How does a protein grip a surface that is both greasy and charged? Our target, a secretion system C-terminal sorting domain-containing protein from Winogradskyella psychrotolerans, presents strands where aromatic and aliphatic side chains lie alongside glutamate, arginine and lysine. A binder covering them displaces water from both kinds of group.

The target sequence is: MNIYPNPVSDNLFISKPNSEVLDVVLYDIYGNSVLQQKTIGESVDVSILTEGIYFIEISSENGRRIQKIIKA

We start from this 118-residue nanobody: QVQLVESGGGLVQAGGSLRLSCAASRSTFSVLYMGWYRQAPGKQRELVADIDLVGLTQYADSVKGRFTIARDNAKNTAYLQMNSLKPEDTAVYYCNAALISIDFFELWGQGTQVTVSS

Folding the sequences together gives this model.
Amino acid sequence: MNIYPNPVSDNLFISKPNSEVLDVVLYDIYGNSVLQQKTIGESVDVSILTEGIYFIEISSENGRRIQKIIKA
Amino acid sequence: QVQLVESGGGLVQAGGSLRLSCAASRSTFSVLYMGWYRQAPGKQRELVADIDLVGLTQYADSVKGRFTIARDNAKNTAYLQMNSLKPEDTAVYYCNAALISIDFFELWGQGTQVTVSS
């Protein structure tokens, strides 16, 4: 599973080998959730977010992952 | 530095219950998710259950319906209620947490033994 681009401007893409449903949450550095989305698709629109550091959390039946994202 | 403090393990007969707790020490870090993994001798460490800041849970298939994870965000503490315990649940249970500020990192507890006798 790959999450790109980083830094990101408008759209994050999630590349994965299967088509499972994902729970996606983005958090700011204070732990506030700023976006929540269920997706089977491959993109998340982040164009409305301000510049800064965020953390994307991706959850599925196969686990939970977190990655640091820099919003440009 | 943030530390995880685990409690609640021990010896119990099959069909019994235990409650594990894991508290993250007070800090300026936000505790994103908390949960447990377990490892039996000769086995790989496996996820048991976890819960994030928005209340999304996940459970291993082998514990669904028997174990329940809950979280007290004010205390940075997660609880694992383990009901209908089986000998196959015997393992060392490790608390795991992800913490964030301007970067993120994971912490692991020291582990607590759960032994379920038949």

Every structure and outcome here comes from computational prediction, with no binding measured. Numbering runs sequentially along each chain and follows no antibody scheme. Replacements are always in the binder, and each round is built on, and compared with, the best design so far.

We begin with tryptophan in place of Gln58 in CDR2 and methionine in place of Ile100 in CDR3. The original residues rest against target Gly63 and Phe55, respectively. The calculation strongly disfavors the pair. Tryptophan hydrogen-bonds to the backbone of target Glu61 and methionine additionally reaches target Tyr27, but binder Asp50 stops packing against target Arg64. The new contacts may not repay that disturbance.

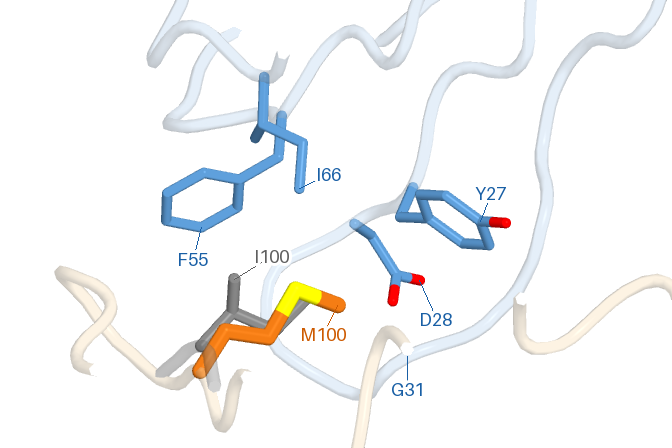
Methionine (orange) in place of Ile100 (gray), with target residues including Tyr27, Phe55 and Ile66 in blue. Only one of the repeated predictions is pictured each time, with dashes for its possible hydrogen bonds; only those that persist from model to model count as bonds in the text.

Round two puts serine in place of Val54, which lies against target Val25 and Gln36, and isoleucine in place of Asp103, which grazes target Phe55 and Lys68. The predicted effect is negative. A backbone hydrogen bond links Ser54 to target Tyr27, and binder Ile102 reaches target Ile53, but losing the valine's packing may cost more.

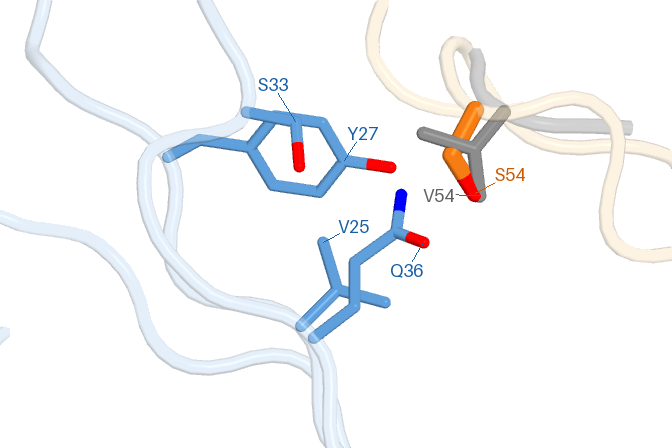
Serine in place of Val54, with target Val25, Tyr27 and Gln36.

Next comes isoleucine in place of Asp50, the salt-bridge partner of target Arg64, with alanine in place of Ser101, which brushes target Ile29 and Phe55. This is predicted to diminish binding. Isoleucine still touches the arginine but cannot pair with its charge, and binder Asp52 and Leu56 each lose a contact with it, suggesting that CDR2 loosens.

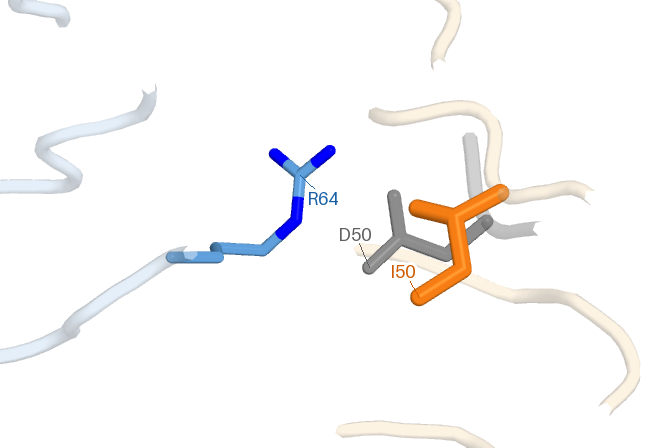
Isoleucine in place of Asp50, with target Arg64.

Now consider alanine in place of Val54, beside target Val25 and Gln36, and tryptophan in place of the lightly engaged Ser101. The predicted effect is strongly negative. Tryptophan finds target Tyr30, but alanine makes no lasting contact, and binder Leu53 leaves target Tyr27 and Gly31. Binder Ile102 also loses its backbone hydrogen bond to target Lys68, so both loops appear unsettled.

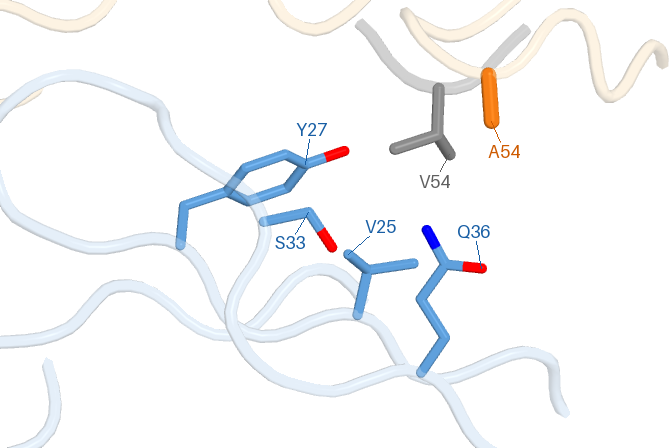
Alanine in place of Val54, with target Val25, Tyr27 and Gln36.

Round five tries glutamine in place of Thr57, which skims target Arg64, and aspartate in place of Ile102, whose backbone bonds to target Lys68. The pair is predicted to be harmless but no advance, so we keep the starting design. Glutamine has no stable partner, while aspartate preserves the bond, presumably because a backbone interaction needs no particular side chain.

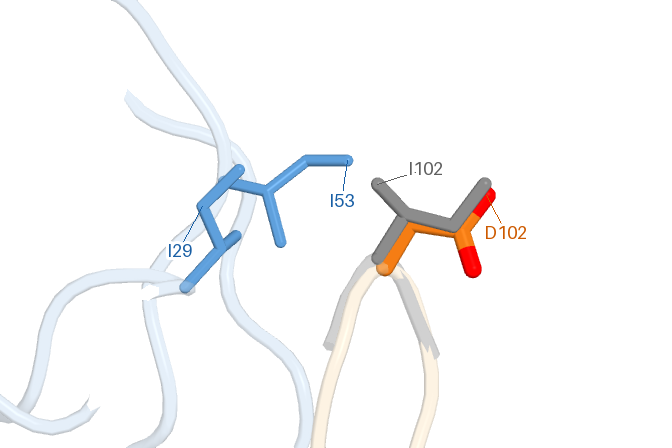
Aspartate in place of Ile102, with target Ile29 and Ile53.

What about glutamine in place of Leu56, with phenylalanine in place of the peripheral Ser101? The leucine touches target Asp23 and makes a backbone hydrogen bond to target Arg64. The calculation disfavors this combination. That bond disappears, phenylalanine meets target Tyr30, and binder Ile102 switches its backbone bond from target Lys68 to Ile29. The ring may be pulling CDR3 aside.

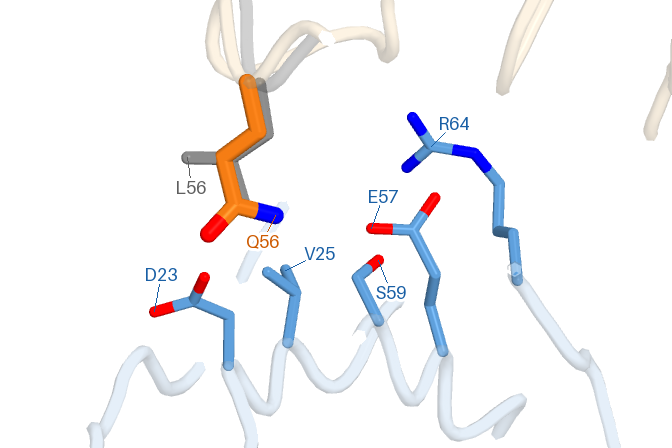
Glutamine in place of Leu56, with target Asp23, Glu57 and Arg64.

Round seven places tryptophan in place of Leu53, which covers target Tyr27 and Gly31, and leucine in place of Gln58, next to target Gly63. These are predicted to be harmful. Tryptophan keeps only the tyrosine contact, while Leu58 gains packing against target Arg64 as binder Asp50 loses it. Shape seems to matter more than added hydrophobic area.

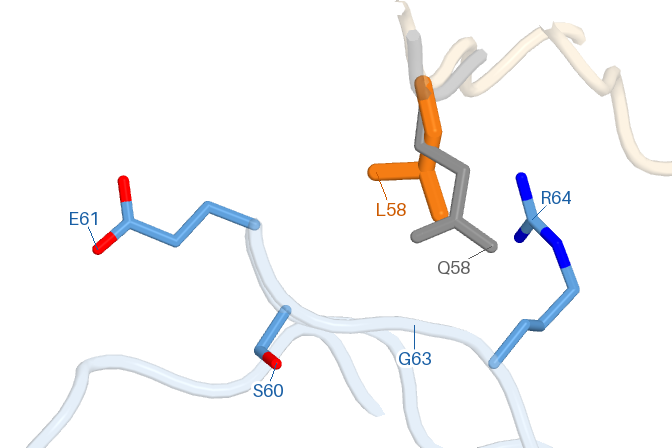
Leucine in place of Gln58, with target Gly63 and Arg64.

Then we have glutamate in place of Asp50, paired with target Arg64, and alanine in place of Leu53, over target Tyr27 and Gly31. Binding is predicted to diminish. The salt bridge survives, but alanine misses Gly31 and binder Asp52 no longer packs against the arginine. Either the longer acid or the shorter hydrophobe could be responsible.

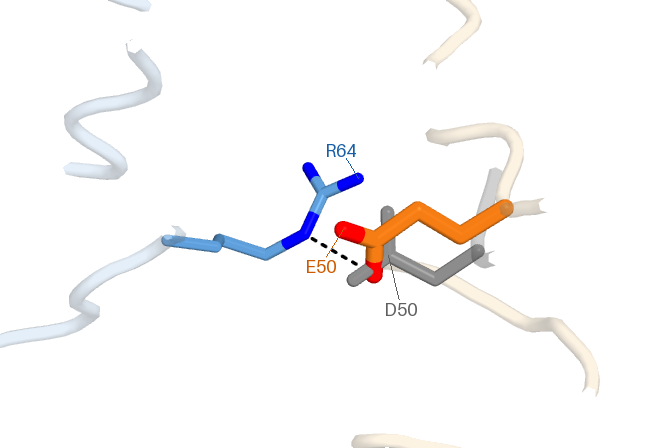
Glutamate in place of Asp50, with target Arg64.

Round nine brings asparagine in place of Asp52 and alanine in place of Phe104. The aspartate forms a salt bridge with target Arg64 and sits close to target Glu57, while the phenylalanine lies on target Phe55 and Ile66. The calculation favors this pair, and we carry both forward. Asparagine hydrogen-bonds to Glu57, alanine retains both hydrophobic partners, and binder Tyr33 engages target Glu57, Arg65 and the Arg64 backbone. Relieving repulsion between two acids plausibly outweighs the lost salt bridge, although neither replacement is tested alone.

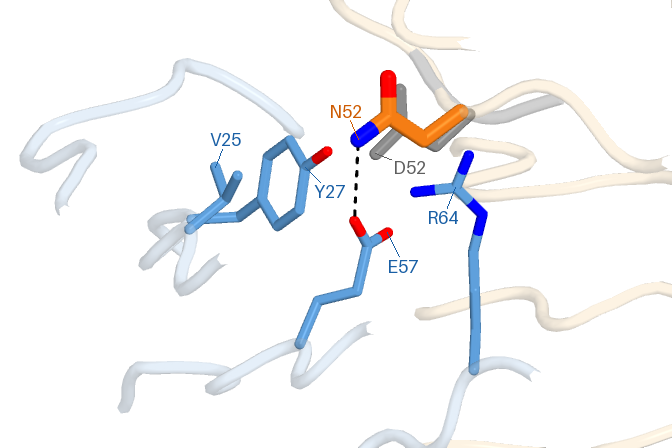
Asparagine in place of Asp52, with target Glu57 and Arg64.

On this new background, we try arginine in place of Asn52, the partner of target Glu57, and proline in place of Leu53, against target Tyr27 and Gly31. The result is predicted to be very harmful. No reliable bound arrangement emerges, so there are no contacts to interpret. Proline might distort the loop, and arginine might repel target Arg64.

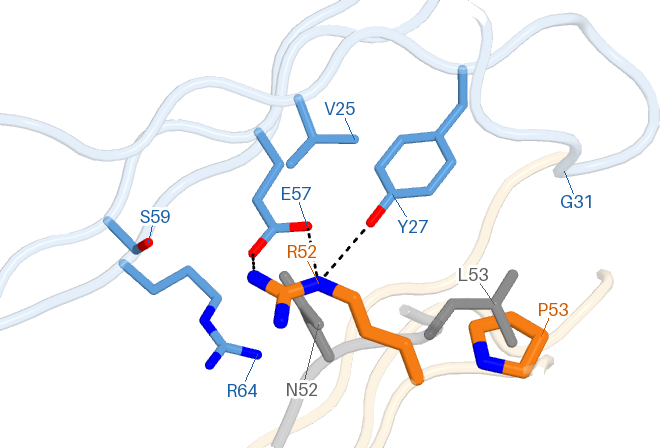
Arginine in place of Asn52 and proline in place of Leu53, with target Tyr27, Glu57 and Arg64.

Round eleven uses phenylalanine in place of Ile51, which scarcely reaches target Arg64, and threonine in place of Ser101, at the edge of target Ile29 and Phe55. The calculation strongly disfavors them. Phenylalanine remains marginal and threonine holds no contact, so the interface offers little explanation. The ring could be upsetting the nanobody's own packing.

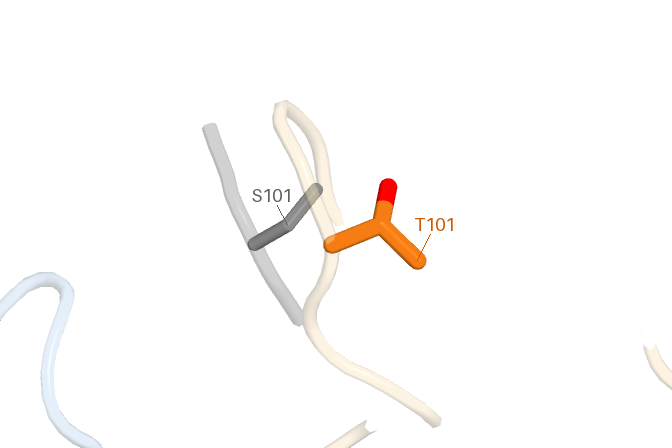
Threonine in place of Ser101, with no target residue near enough to show.

Next is arginine in place of Gln58, now hydrogen-bonded to the backbone of target Ser60, with glycine in place of the loosely engaged Ser101. The predicted effect is about neutral, and neither is kept. Arginine retains the bond and touches target Gly63, but approaches the like charge of target Arg64. Binder Tyr33 also trades partners, and the gains and losses may cancel.

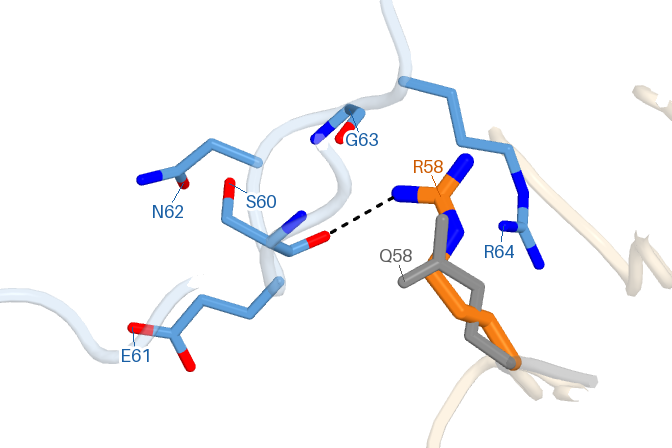
Arginine in place of Gln58, with target Ser60, Gly63 and Arg64.

Round thirteen has leucine in place of Ile51, near target Arg64, and phenylalanine in place of Val54, which now only brushes target Tyr27, Ser33 and Gln36. This is predicted to diminish binding sharply. The ring settles against Tyr27 and Ser33, while binder Leu53 loses both its partners. Crowding is plausible, but so is a structural role for Ile51.

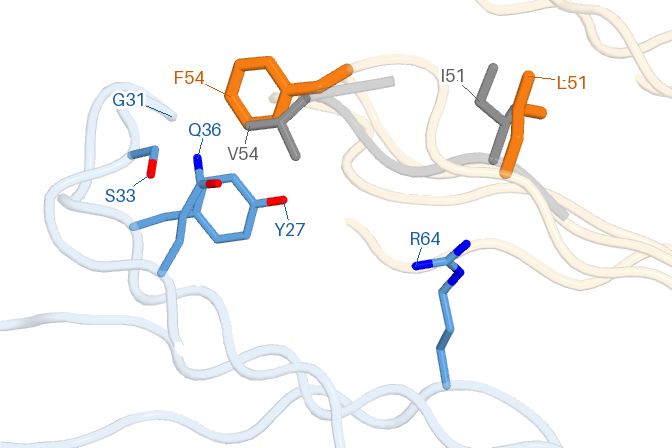
Phenylalanine in place of Val54 and leucine in place of Ile51, with target Tyr27, Ser33 and Arg64.

Suppose we put tyrosine in place of Asp50 and lysine in place of Asn52, whose polar partners are target Arg64 and Glu57, respectively. The predicted effect is negative. Lysine forms a salt bridge with Glu57 but lies near Arg64, whose own bridge to position 50 is gone. That probably leaves positive charge poorly compensated.

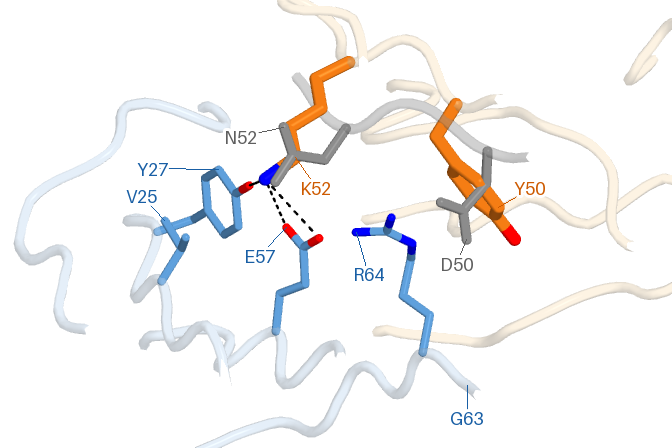
Lysine in place of Asn52 and tyrosine in place of Asp50, with target Tyr27, Glu57 and Arg64.

Round fifteen tries threonine in place of Asp50, bridged to target Arg64, and threonine in place of Val54, loosely beside target Tyr27. Predicted binding is essentially unchanged, and neither is adopted. Thr50 hydrogen-bonds to the arginine, perhaps standing in for the salt bridge, while Thr54 keeps valine's branched shape and light contacts.

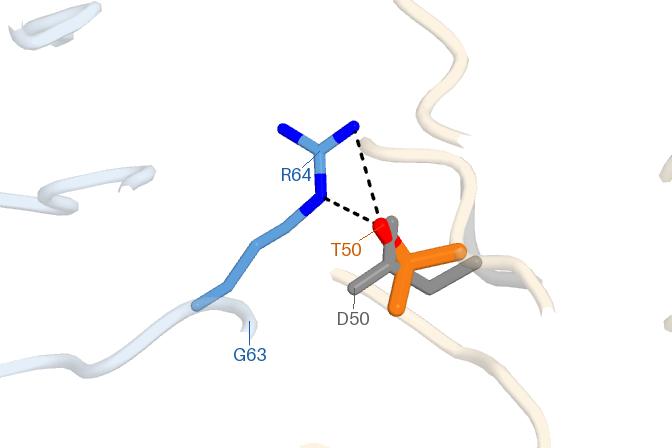
Threonine in place of Asp50, with target Gly63 and Arg64.

Now take asparagine in place of Leu56, with its backbone bond to target Arg64, and glutamate in place of Asp103, which currently forms a salt bridge with target Lys68. The pair is predicted to boost binding, and both are kept. The same interactions persist, so the contacts do not explain the gain. Glutamate's longer reach might ease the bridge's geometry.

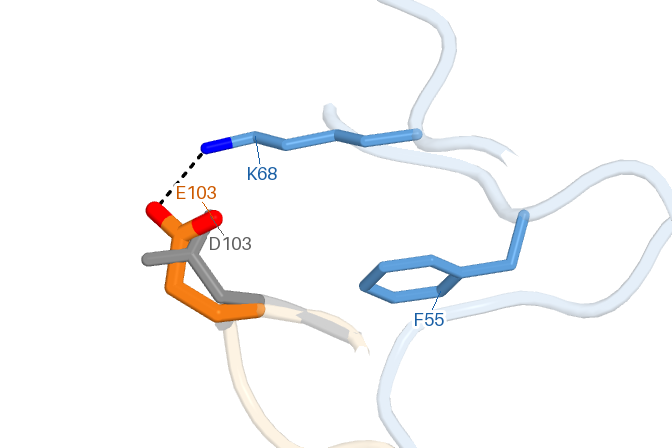
Glutamate in place of Asp103, with target Phe55 and Lys68.

Round seventeen moves to CDR1, with isoleucine in place of Ser30, which hydrogen-bonds to the backbone of target Tyr30, and isoleucine in place of Leu32, which rests on target Tyr27 and Ile66. The predicted effect is positive, and both are retained. Ile30 exchanges the hydrogen bond for packing against target Tyr30 and Gly31, while Ile32 keeps leucine's partners. Extra nonpolar burial is a likely reason, though either replacement could contribute.

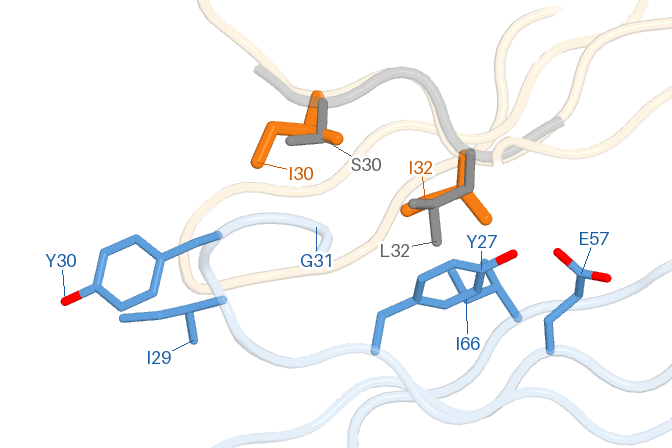
Isoleucine in place of both Ser30 and Leu32, with target Tyr27, Tyr30, Gly31 and Ile66.

The best design overall carries Ile30, Ile32, Asn52, Asn56, Glu103 and Ala104. The calculation strongly favors it over the start and models its interface with confidence.

Its sequence is: QVQLVESGGGLVQAGGSLRLSCAASRSTFIVIYMGWYRQAPGKQRELVADINLVGNTQYADSVKGRFTIARDNAKNTAYLQMNSLKPEDTAVYYCNAALISIEAFELWGQGTQVTVSS

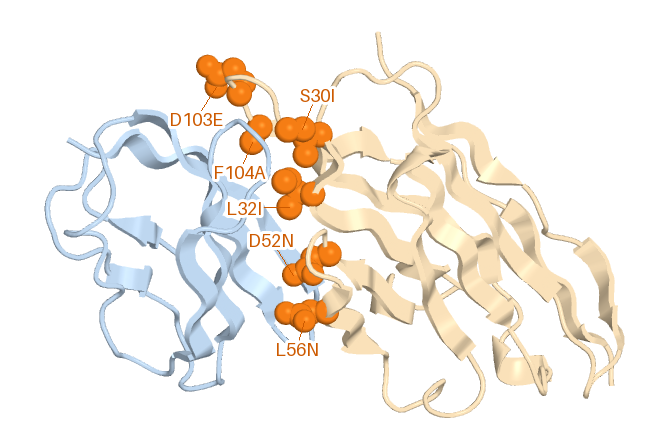
The final complex, with the target pale blue, the binder pale orange and side chains that differ from the start as orange spheres.

So what does this target want? On its hydrophobic side, the predictions favor aliphatic binder residues: isoleucines at 30 and 32 and leucine at 53 around target Tyr27, Tyr30, Gly31 and Ile66, with Ile100 and Ala104 against target Phe55. Around target Glu57 and Arg64, they favor a neutral asparagine at binder position 52 and a short polar partner at 50, supported by Tyr33 and the backbone bond at 56. Target Lys68 is met by binder Glu103 and the backbone of 102.

Because replacements come in pairs, the warnings are tentative. The predictions disfavor designs that put positive charge at binder position 52, replace Ile51 or Leu53, abandon a small branched shape at 54, or add an aromatic ring at 101. A new contact seldom appears to help when it dislodges the ones around it.